The starting design was an antibody Fv modelled against the molybdopterin synthase sulfur carrier subunit.

Target sequence: MNVLQITLLFFASVRTSLPSEPYSTTVSLPSDPTPYPISLLRQHLIEQVYPGNQEFKQALLKSAWSVDEEMVDESDEQRVMLKGGEIVCPIPPVSGG

Starting design: VH: EVQLVQSGAEVKKPGESLKISCKGSGYGLDVIGIGWVRQMPGKGLEWMGLIFVVNSDTEYSPSFQGQVTISADKSITTAYLQWSSLKASDTAMYYCARLNLKMLGPLDSWGQGTLVTVSS VL: DIVMTQTPLSSPVTLGQPASISCRSSQSLVNNSGRTLLSWLQQRPGQPPRLLIYEASKRFSGVPDRFSGSGAGTDFTLKISRVEAEDVGVYYCMQNLQLPFTFGGGTKVEIK

The two are predicted to dock like this:
Amino acid sequence: MNVLQITLLFFASVRTSLPSEPYSTTVSLPSDPTPYPISLLRQHLIEQVYPGNQEFKQALLKSAWSVDEEMVDESDEQRVMLKGGEIVCPIPPVSGG
Amino acid sequence: EVQLVQSGAEVKKPGESLKISCKGSGYGLDVIGIGWVRQMPGKGLEWMGLIFVVNSDTEYSPSFQGQVTISADKSITTAYLQWSSLKASDTAMYYCARLNLKMLGPLDSWGQGTLVTVSS
Amino acid sequence: DIVMTQTPLSSPVTLGQPASISCRSSQSLVNNSGRTLLSWLQQRPGQPPRLLIYEASKRFSGVPDRFSGSGAGTDFTLKISRVEAEDVGVYYCMQNLQLPFTFGGGTKVEIK
Repeated sequence: MNVLQITLLFFASVRTSLPSEPYSTTVSLPSDPTPYPISLLRQHLIEQVYPGNQEFKQALLKSAWSVDEEMVDESDEQRVMLKGGEIVCPIPPVSGG
Repeated sequence: EVQLVQSGAEVKKPGESLKISCKGSGYGLDVIGIGWVRQMPGKGLEWMGLIFVVNSDTEYSPSFQGQVTISADKSITTAYLQWSSLKASDTAMYYCARLNLKMLGPLDSWGQGTLVTVSS
Repeated sequence: DIVMTQTPLSSPVTLGQPASISCRSSQSLVNNSGRTLLSWLQQRPGQPPRLLIYEASKRFSGVPDRFSGSGAGTDFTLKISRVEAEDVGVYYCMQNLQLPFTFGGGTKVEIK
């Protein structure tokens, strides 16, 4: 029962893609692998936490991650490990920009 | 520590446009969420909406949707609040404030405020 | 929207005496990990608001220990153990559990 948890913050287009439009939610991380690389988080959210939501899937697949208010470089996602307690926010790209 | 500096006070007539600014500096600016708060003379605080400066994602309070435009310029870490046509009822103090995401969103740094006066 | 109701509207206090401010939310402010997303702000005359308390009871950096927050669920209290002249101002509770964020109507603390 030592399940690590993180907090997701949703804003703007990512938030409105979800039926309840949540600002924040706590998500339990899968216990395998341990430690949990952030590179696996999109698939977990799309498939296990919010299954069947194409709008959310499309928004999340386009988004970078921020962890504790710092952007995660796309090339580092396999090396950034979630230990529990992190504040994670998907950051969509600037549209048309 | 994040510091927010707002543009100076404005005196306008009804029907004129206006854009006021909130420039951020200091630590933790990689992902910065800026909220806008209105305080009408002698009244309390009202949430207007927010923007993430990094990608210009915005959210409006329903009461302000369609009434103002919130925007940002990432290159200078600046958020904006603007009106296309001011009304006398827009007379108020406008604050920007930073959402501290590490603490799940309290407003831990505030600009000094921009007084907007709209009168005939 | 979550409605935040503050009482009293005005709290005249003798210097050195305690003050107590109440805030009630229209629904629980506890998130699904058990954290309570309620903040207290102070606005001194002519100044912007400043954060005093977050998560109902945690003092923000630089806030004197005479300020304390308590409460859970829907009922919250800010206490000033010994009011000083610099504590004059308006105090607001604010929920940051869900958007749009909402504020209480404010409580004016003044010296009598």

Numbering is sequential along each chain. Binder residues are marked VH or VL, and unmarked residues belong to the target. All structures and outcomes came from computational prediction, and none was confirmed by experiment.

CDR-H3 lay across the strand residues T7, L9 and I87 and the acidic pair D68 and E69, with VH R98 forming a salt bridge to E69. CDR-H1 met the same acidic loop, while CDR-H2 covered F11 and paired VH E59 with R15. CDR-L1 met T25 and T26, and CDR-L3 rested against R15 and Y23.

## Variant 1: VH G105V

VH G105, in CDR-H3, only grazed Y23. Once valine was introduced, the predicted interaction weakened sharply, and the starting design was retained. The variant could not be placed reliably on the target. The loop may need glycine's small size or backbone freedom here.

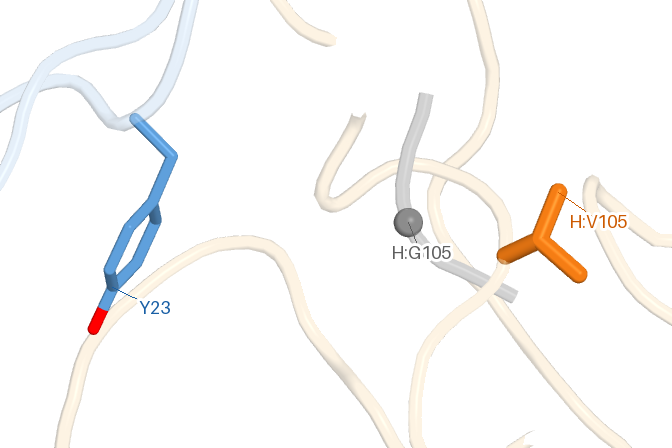
VH G105V near target Y23, with the old side chain gray, the new one orange and target residues blue. These views use one predicted model apiece and draw its polar contacts as dashes; the text follows the consensus of the predictions, so the two can differ.

## Variant 2: VH N55D, VH L99P, VL L97I

VH N55 touched I91 and hydrogen-bonded to the P92 backbone. VH L99 brushed E69, and VL L97 brushed Y23 and S24. Swapped into the starting design, the three mutations greatly impaired predicted binding and were dropped. No dependable arrangement emerged. Proline may have distorted CDR-H3, but its effect was not isolated.

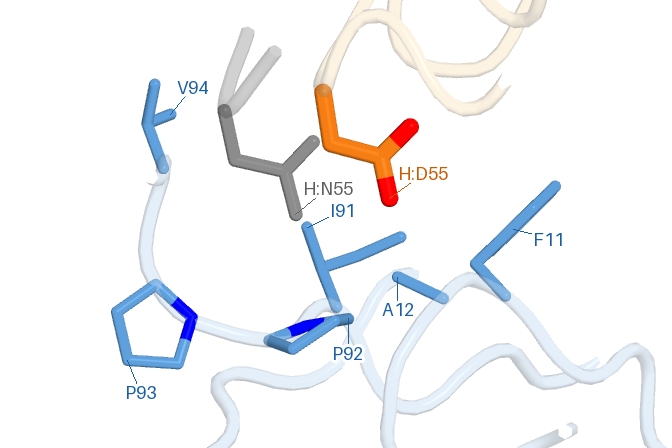
VH N55D with target F11, A12 and I91 through V94.

## Variant 3: VL N32D

VL N32, in CDR-L1, hydrogen-bonded to T25 and T26, including the T26 backbone, and leaned on T26. Relative to the starting design, aspartate strongly favored modelled complex formation, making this the best design so far.

VL D32 kept those bonds and added packing against T25. A carboxylate may accept stronger hydrogen bonds from threonine hydroxyls than an amide does, although the small change in contacts hardly explained so large a gain.

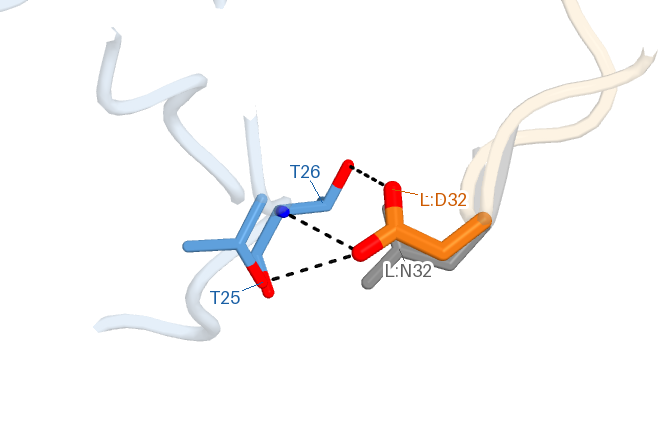
VL N32D beside target T25 and T26.

## Variant 4: VH G33P, VH F52I, VH K102L

VH G33 had no consistent contact, VH F52 lay against F11, and VH K102 against D68 and E69. With these mutations, recognition was predicted to improve, and all three were carried forward.

VH P33 and VH I52 both met F11, while VH L102 stayed against D68 and E69. Elsewhere, VH I32, VH E59 and VH L104 gained packing on E69, A12 and L9, respectively, and VH D30 lost M71. Fuller nonpolar cover of F11 may have helped, and the lysine had no salt bridge to lose. The credit belonged to the group.

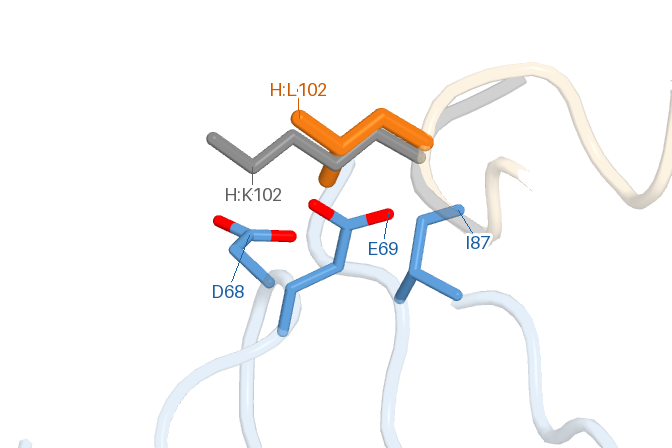
VH K102L with target D68, E69 and I87.

## Variant 5: VH L104T, VL L97E, VL F101V

VH L104 contacted T7, L9 and I87, and its backbone hydrogen-bonded to Y23. VL F101 rested on Y23, which VL L97 only skimmed. Together the mutations were expected to compromise binding severely, and none was kept. The placement became uncertain, perhaps because shrinking two hydrophobic side chains removed support from the strands and Y23.

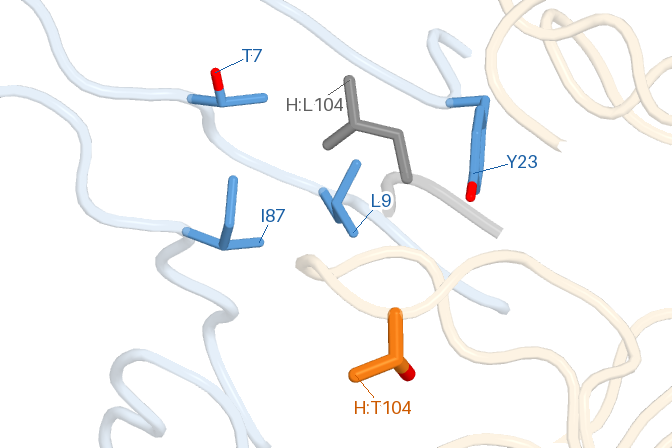
VH L104T, laid onto the earlier design's pose, with target T7, L9, Y23 and I87.

## Variant 6: VH N55S, VH T58S, VH L101M

VH N55 bonded to the P92 backbone and now touched V94, while VH T58 grazed A12. VH L101 contacted L9, F11 and E69. Once the mutations were introduced, the predicted interaction strengthened, giving a new best design so far.

VH M101 kept L9, E69 and a backbone hydrogen bond to E69, but exchanged F11 for C89. VH S55 and VH D57 settled against P92, VH I52 reached I91, and the VH G105 backbone bonded to Y23. Flexible methionine may suit the nonpolar strand surface, and serine may let CDR-H2 sit closer, but neither was tested alone.

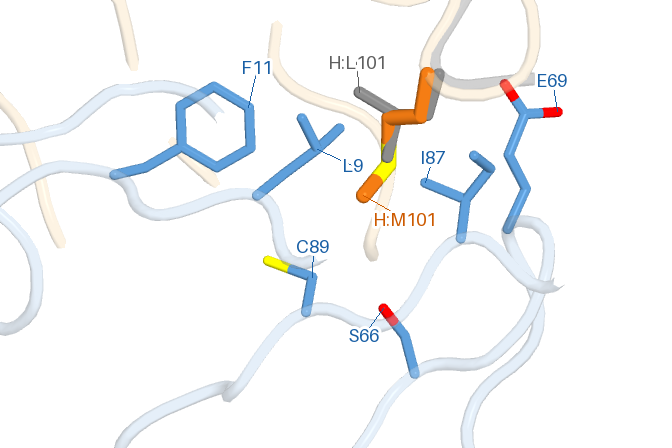
VH L101M among target L9, F11, S66, E69, I87 and C89.

## Variant 7: VH Y27H, VH I52L, VH M101Y

VH Y27 touched and hydrogen-bonded to E70, VH I52 contacted F11 and I91, and VH M101 met L9, E69 and C89. Swapped into the best design so far, this set badly impaired computed binding and was discarded.

VH H27 lost E70, VH L52 traded I91 for P92, and VH Y101 retained methionine's partners. The lost E70 bond or crowding by the new tyrosine ring could have been responsible.

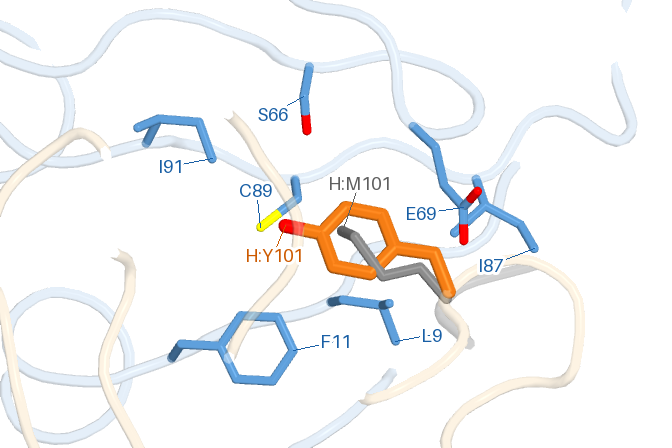
VH M101Y with target residues including L9, F11, E69 and C89.

## Variant 8: VH L104D

VH L104 lay against I87, with its backbone bonded to Y23. Relative to the best design so far, aspartate strongly disfavored predicted complex formation, so leucine stayed.

VH D104 gave up both contacts for a hydrogen bond to S24. VH L99 gained Y23, but VH S55 lost P92 and VL L99 lost F11. This single mutation suggested that a new polar bond could not repay the cost of replacing hydrophobic packing with a charge.

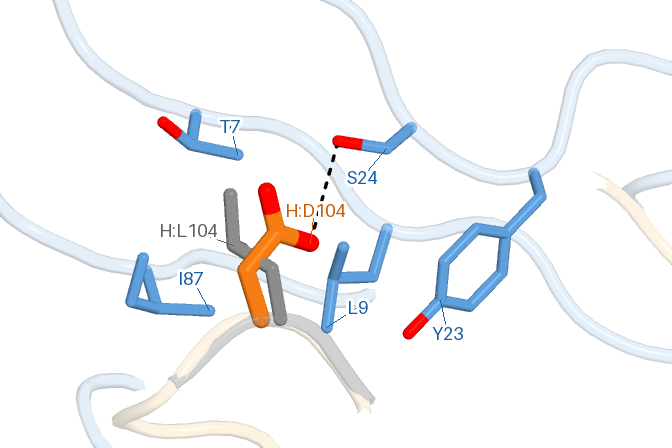
VH L104D with target T7, L9, Y23, S24 and I87.

## Variant 9: VL N96H

VL N96, in CDR-L3, had only glancing contact with Y23. With histidine there, recognition was predicted to continue essentially unaltered, and the mutation was not adopted. Histidine's contact was equally marginal, which probably explained the tolerance.

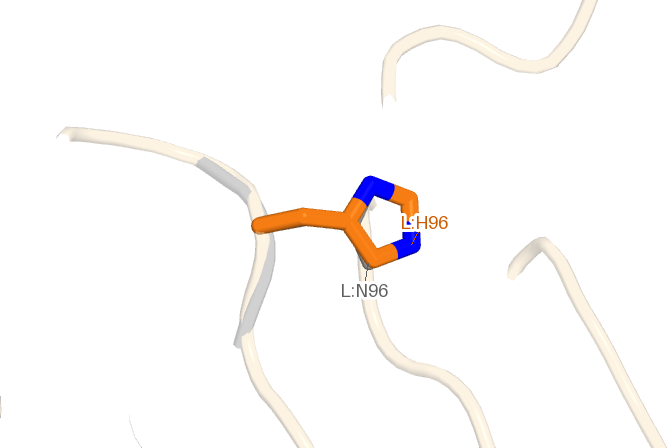
VL N96H, with no target residue near enough to draw.

## Variant 10: VH S58D, VH L102I, VL L99T

VH S58 skimmed A12, VH L102 contacted D68, E69 and I87, and VL L99 spanned F11, R15 and Y23. The combination was expected to compromise binding and was set aside.

Both VH positions kept their contacts, but VL T99 reached only Y23, and the backbone bonds from VH L104 and VH G105 to Y23 disappeared. The smaller threonine was a plausible cause, though isoleucine's branching could also have shifted CDR-H3.

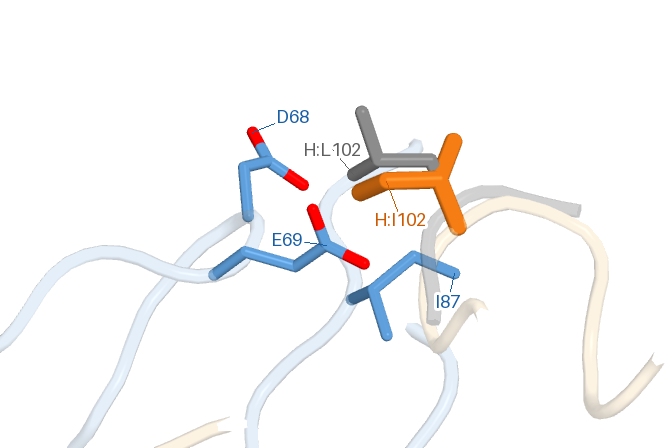
VH L102I beside target D68, E69 and I87.

## Variant 11: VH E59Q, VH L102R, VL R35F

VH E59 formed a salt bridge with R15 and bonded to the A12 backbone. VH L102 met D68, E69 and I87, while VL R35 had no stable partner. Once all three were mutated, the modelled interaction weakened greatly, and the variant was rejected.

VH Q59 replaced the salt bridge with a neutral hydrogen bond. VH R102 gained a salt bridge to E69 and hydrogen bonds along that loop, but lost I87. The original charge pair and nonpolar packing may have been worth more than the added contacts.

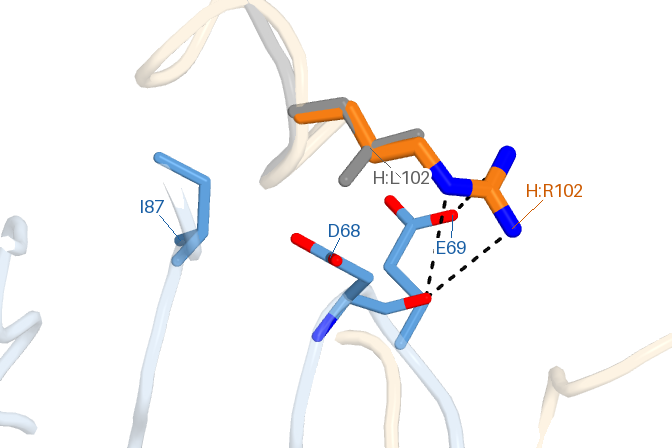
VH L102R beside target D68, E69 and I87.

## Variant 12: VH S58T, VH N100A, VH M101L

VH S58 and VH N100 lightly touched A12 and E69, respectively, and VH M101 lay on L9, E69 and C89. Swapped in together, the mutations severely impaired predicted binding and were dropped.

No reliable complex emerged. Two mutations restored residues from earlier, well-placed designs, so suspicion fell on VH N100A. That asparagine may support the shape of CDR-H3, though it was never changed alone.

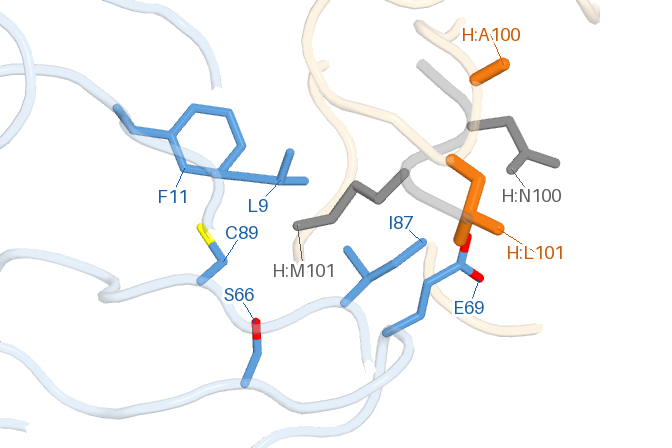
VH M101L and VH N100A with target residues including L9, E69 and C89.

## Variant 13: VH G28A

VH G28, in CDR-H1, just brushed E69. Relative to the best design so far, alanine left predicted complex formation about the same, and glycine was retained. VH A28 made no lasting contact, consistent with a peripheral position.

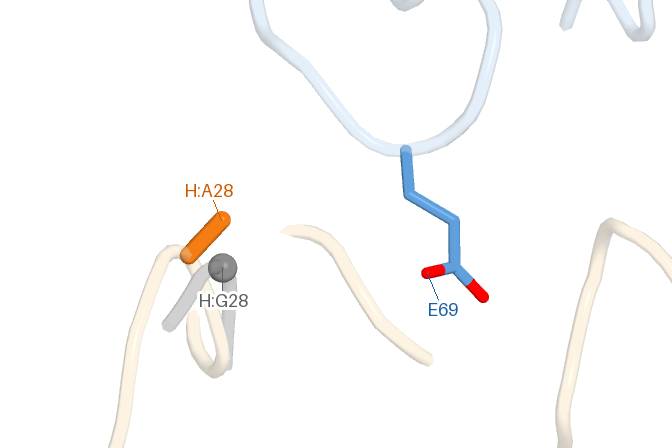
VH G28A near target E69.

## Variant 14: VH P33M, VL Q98I, VL F101Y

VH P33 rested on F11 and VL F101 on Y23, which VL Q98 grazed. With these mutations, recognition was predicted to deteriorate sharply, and none was kept.

Those contacts survived, and VL Y101 added a hydrogen bond to Y23. However, VH Y27 lost E70 and VH I32 lost E69. VH L29 and VH D30 met E69 instead, with the aspartate close to the like-charged E70. Removing proline may have let CDR-H1 rearrange unfavorably.

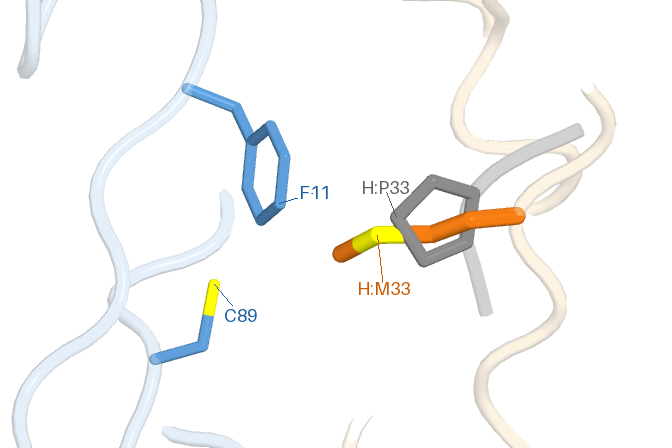
VH P33M with target F11 and C89.

## Variant 15: VH I32Q, VH S55N, VH M101L

VH I32 lay against E69, VH S55 against P92, and VH M101 against L9, E69 and C89. The mutations were expected to compromise binding and were not carried forward.

VH Q32 added a hydrogen bond to E69, VH N55 met I91, V94 and the P92 backbone, and VH L101 traded C89 for F11. Meanwhile, VH Y27 lost E70 and VH I52 lost I91, losses that may have outweighed the new bonds.

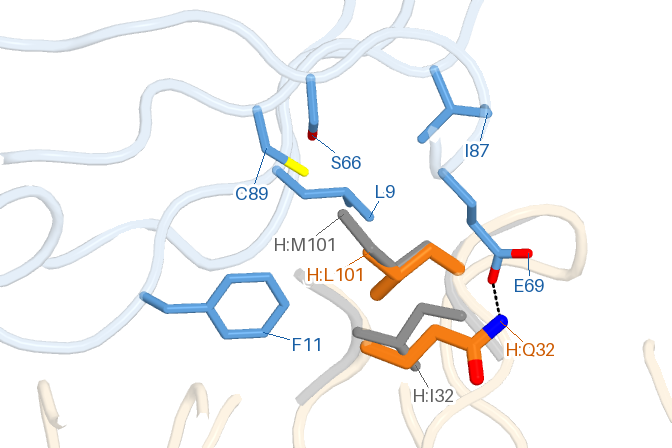
VH M101L and VH I32Q with target residues including L9, F11, E69 and C89.

## The resulting design

Variant 6 was the best overall, with far better predicted binding than the start and a confidently modelled interface. It carried VL N32D and the VH mutations G33P, F52I, N55S, T58S, L101M and K102L.

Final design: VH: EVQLVQSGAEVKKPGESLKISCKGSGYGLDVIPIGWVRQMPGKGLEWMGLIIVVSSDSEYSPSFQGQVTISADKSITTAYLQWSSLKASDTAMYYCARLNMLMLGPLDSWGQGTLVTVSS VL: DIVMTQTPLSSPVTLGQPASISCRSSQSLVNDSGRTLLSWLQQRPGQPPRLLIYEASKRFSGVPDRFSGSGAGTDFTLKISRVEAEDVGVYYCMQNLQLPFTFGGGTKVEIK

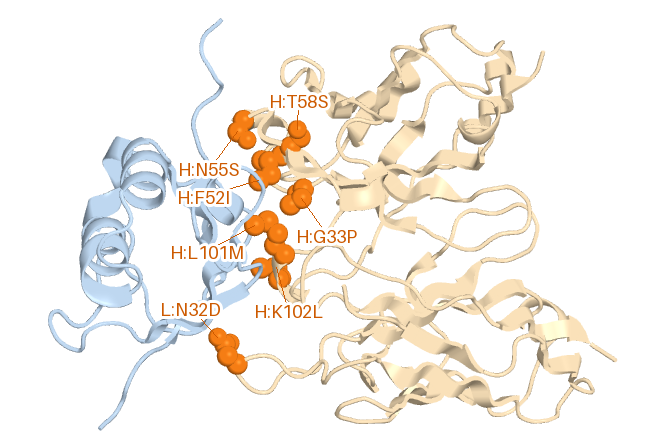
The final complex, with the target pale blue, the binder pale orange and side chains that differ from the start as orange spheres.

The predictions favored a nonpolar center: VH P33 and VH I52 around F11, flexible VH M101 over L9 and C89, VH L102 and VH L104 against I87, and VL L99 and VL F101 on Y23. Around it they favored matched polar partners: VL D32 at T25 and T26, VH E59 at R15, and VH Y27 at E70. The salt bridge from VH R98 to E69 was retained but never tested. Single mutations gave the clearest support to aspartate at VL 32, leucine at VH 104 and glycine at VH 105, while the other preferences were inferred from combinations.

The predictions argued against an acidic residue at VH 104 or added bulk at VH 105 and, less certainly, against replacing VH P33 or VH N100, neutralizing VH E59, or trading hydrophobic packing for extra hydrogen bonds.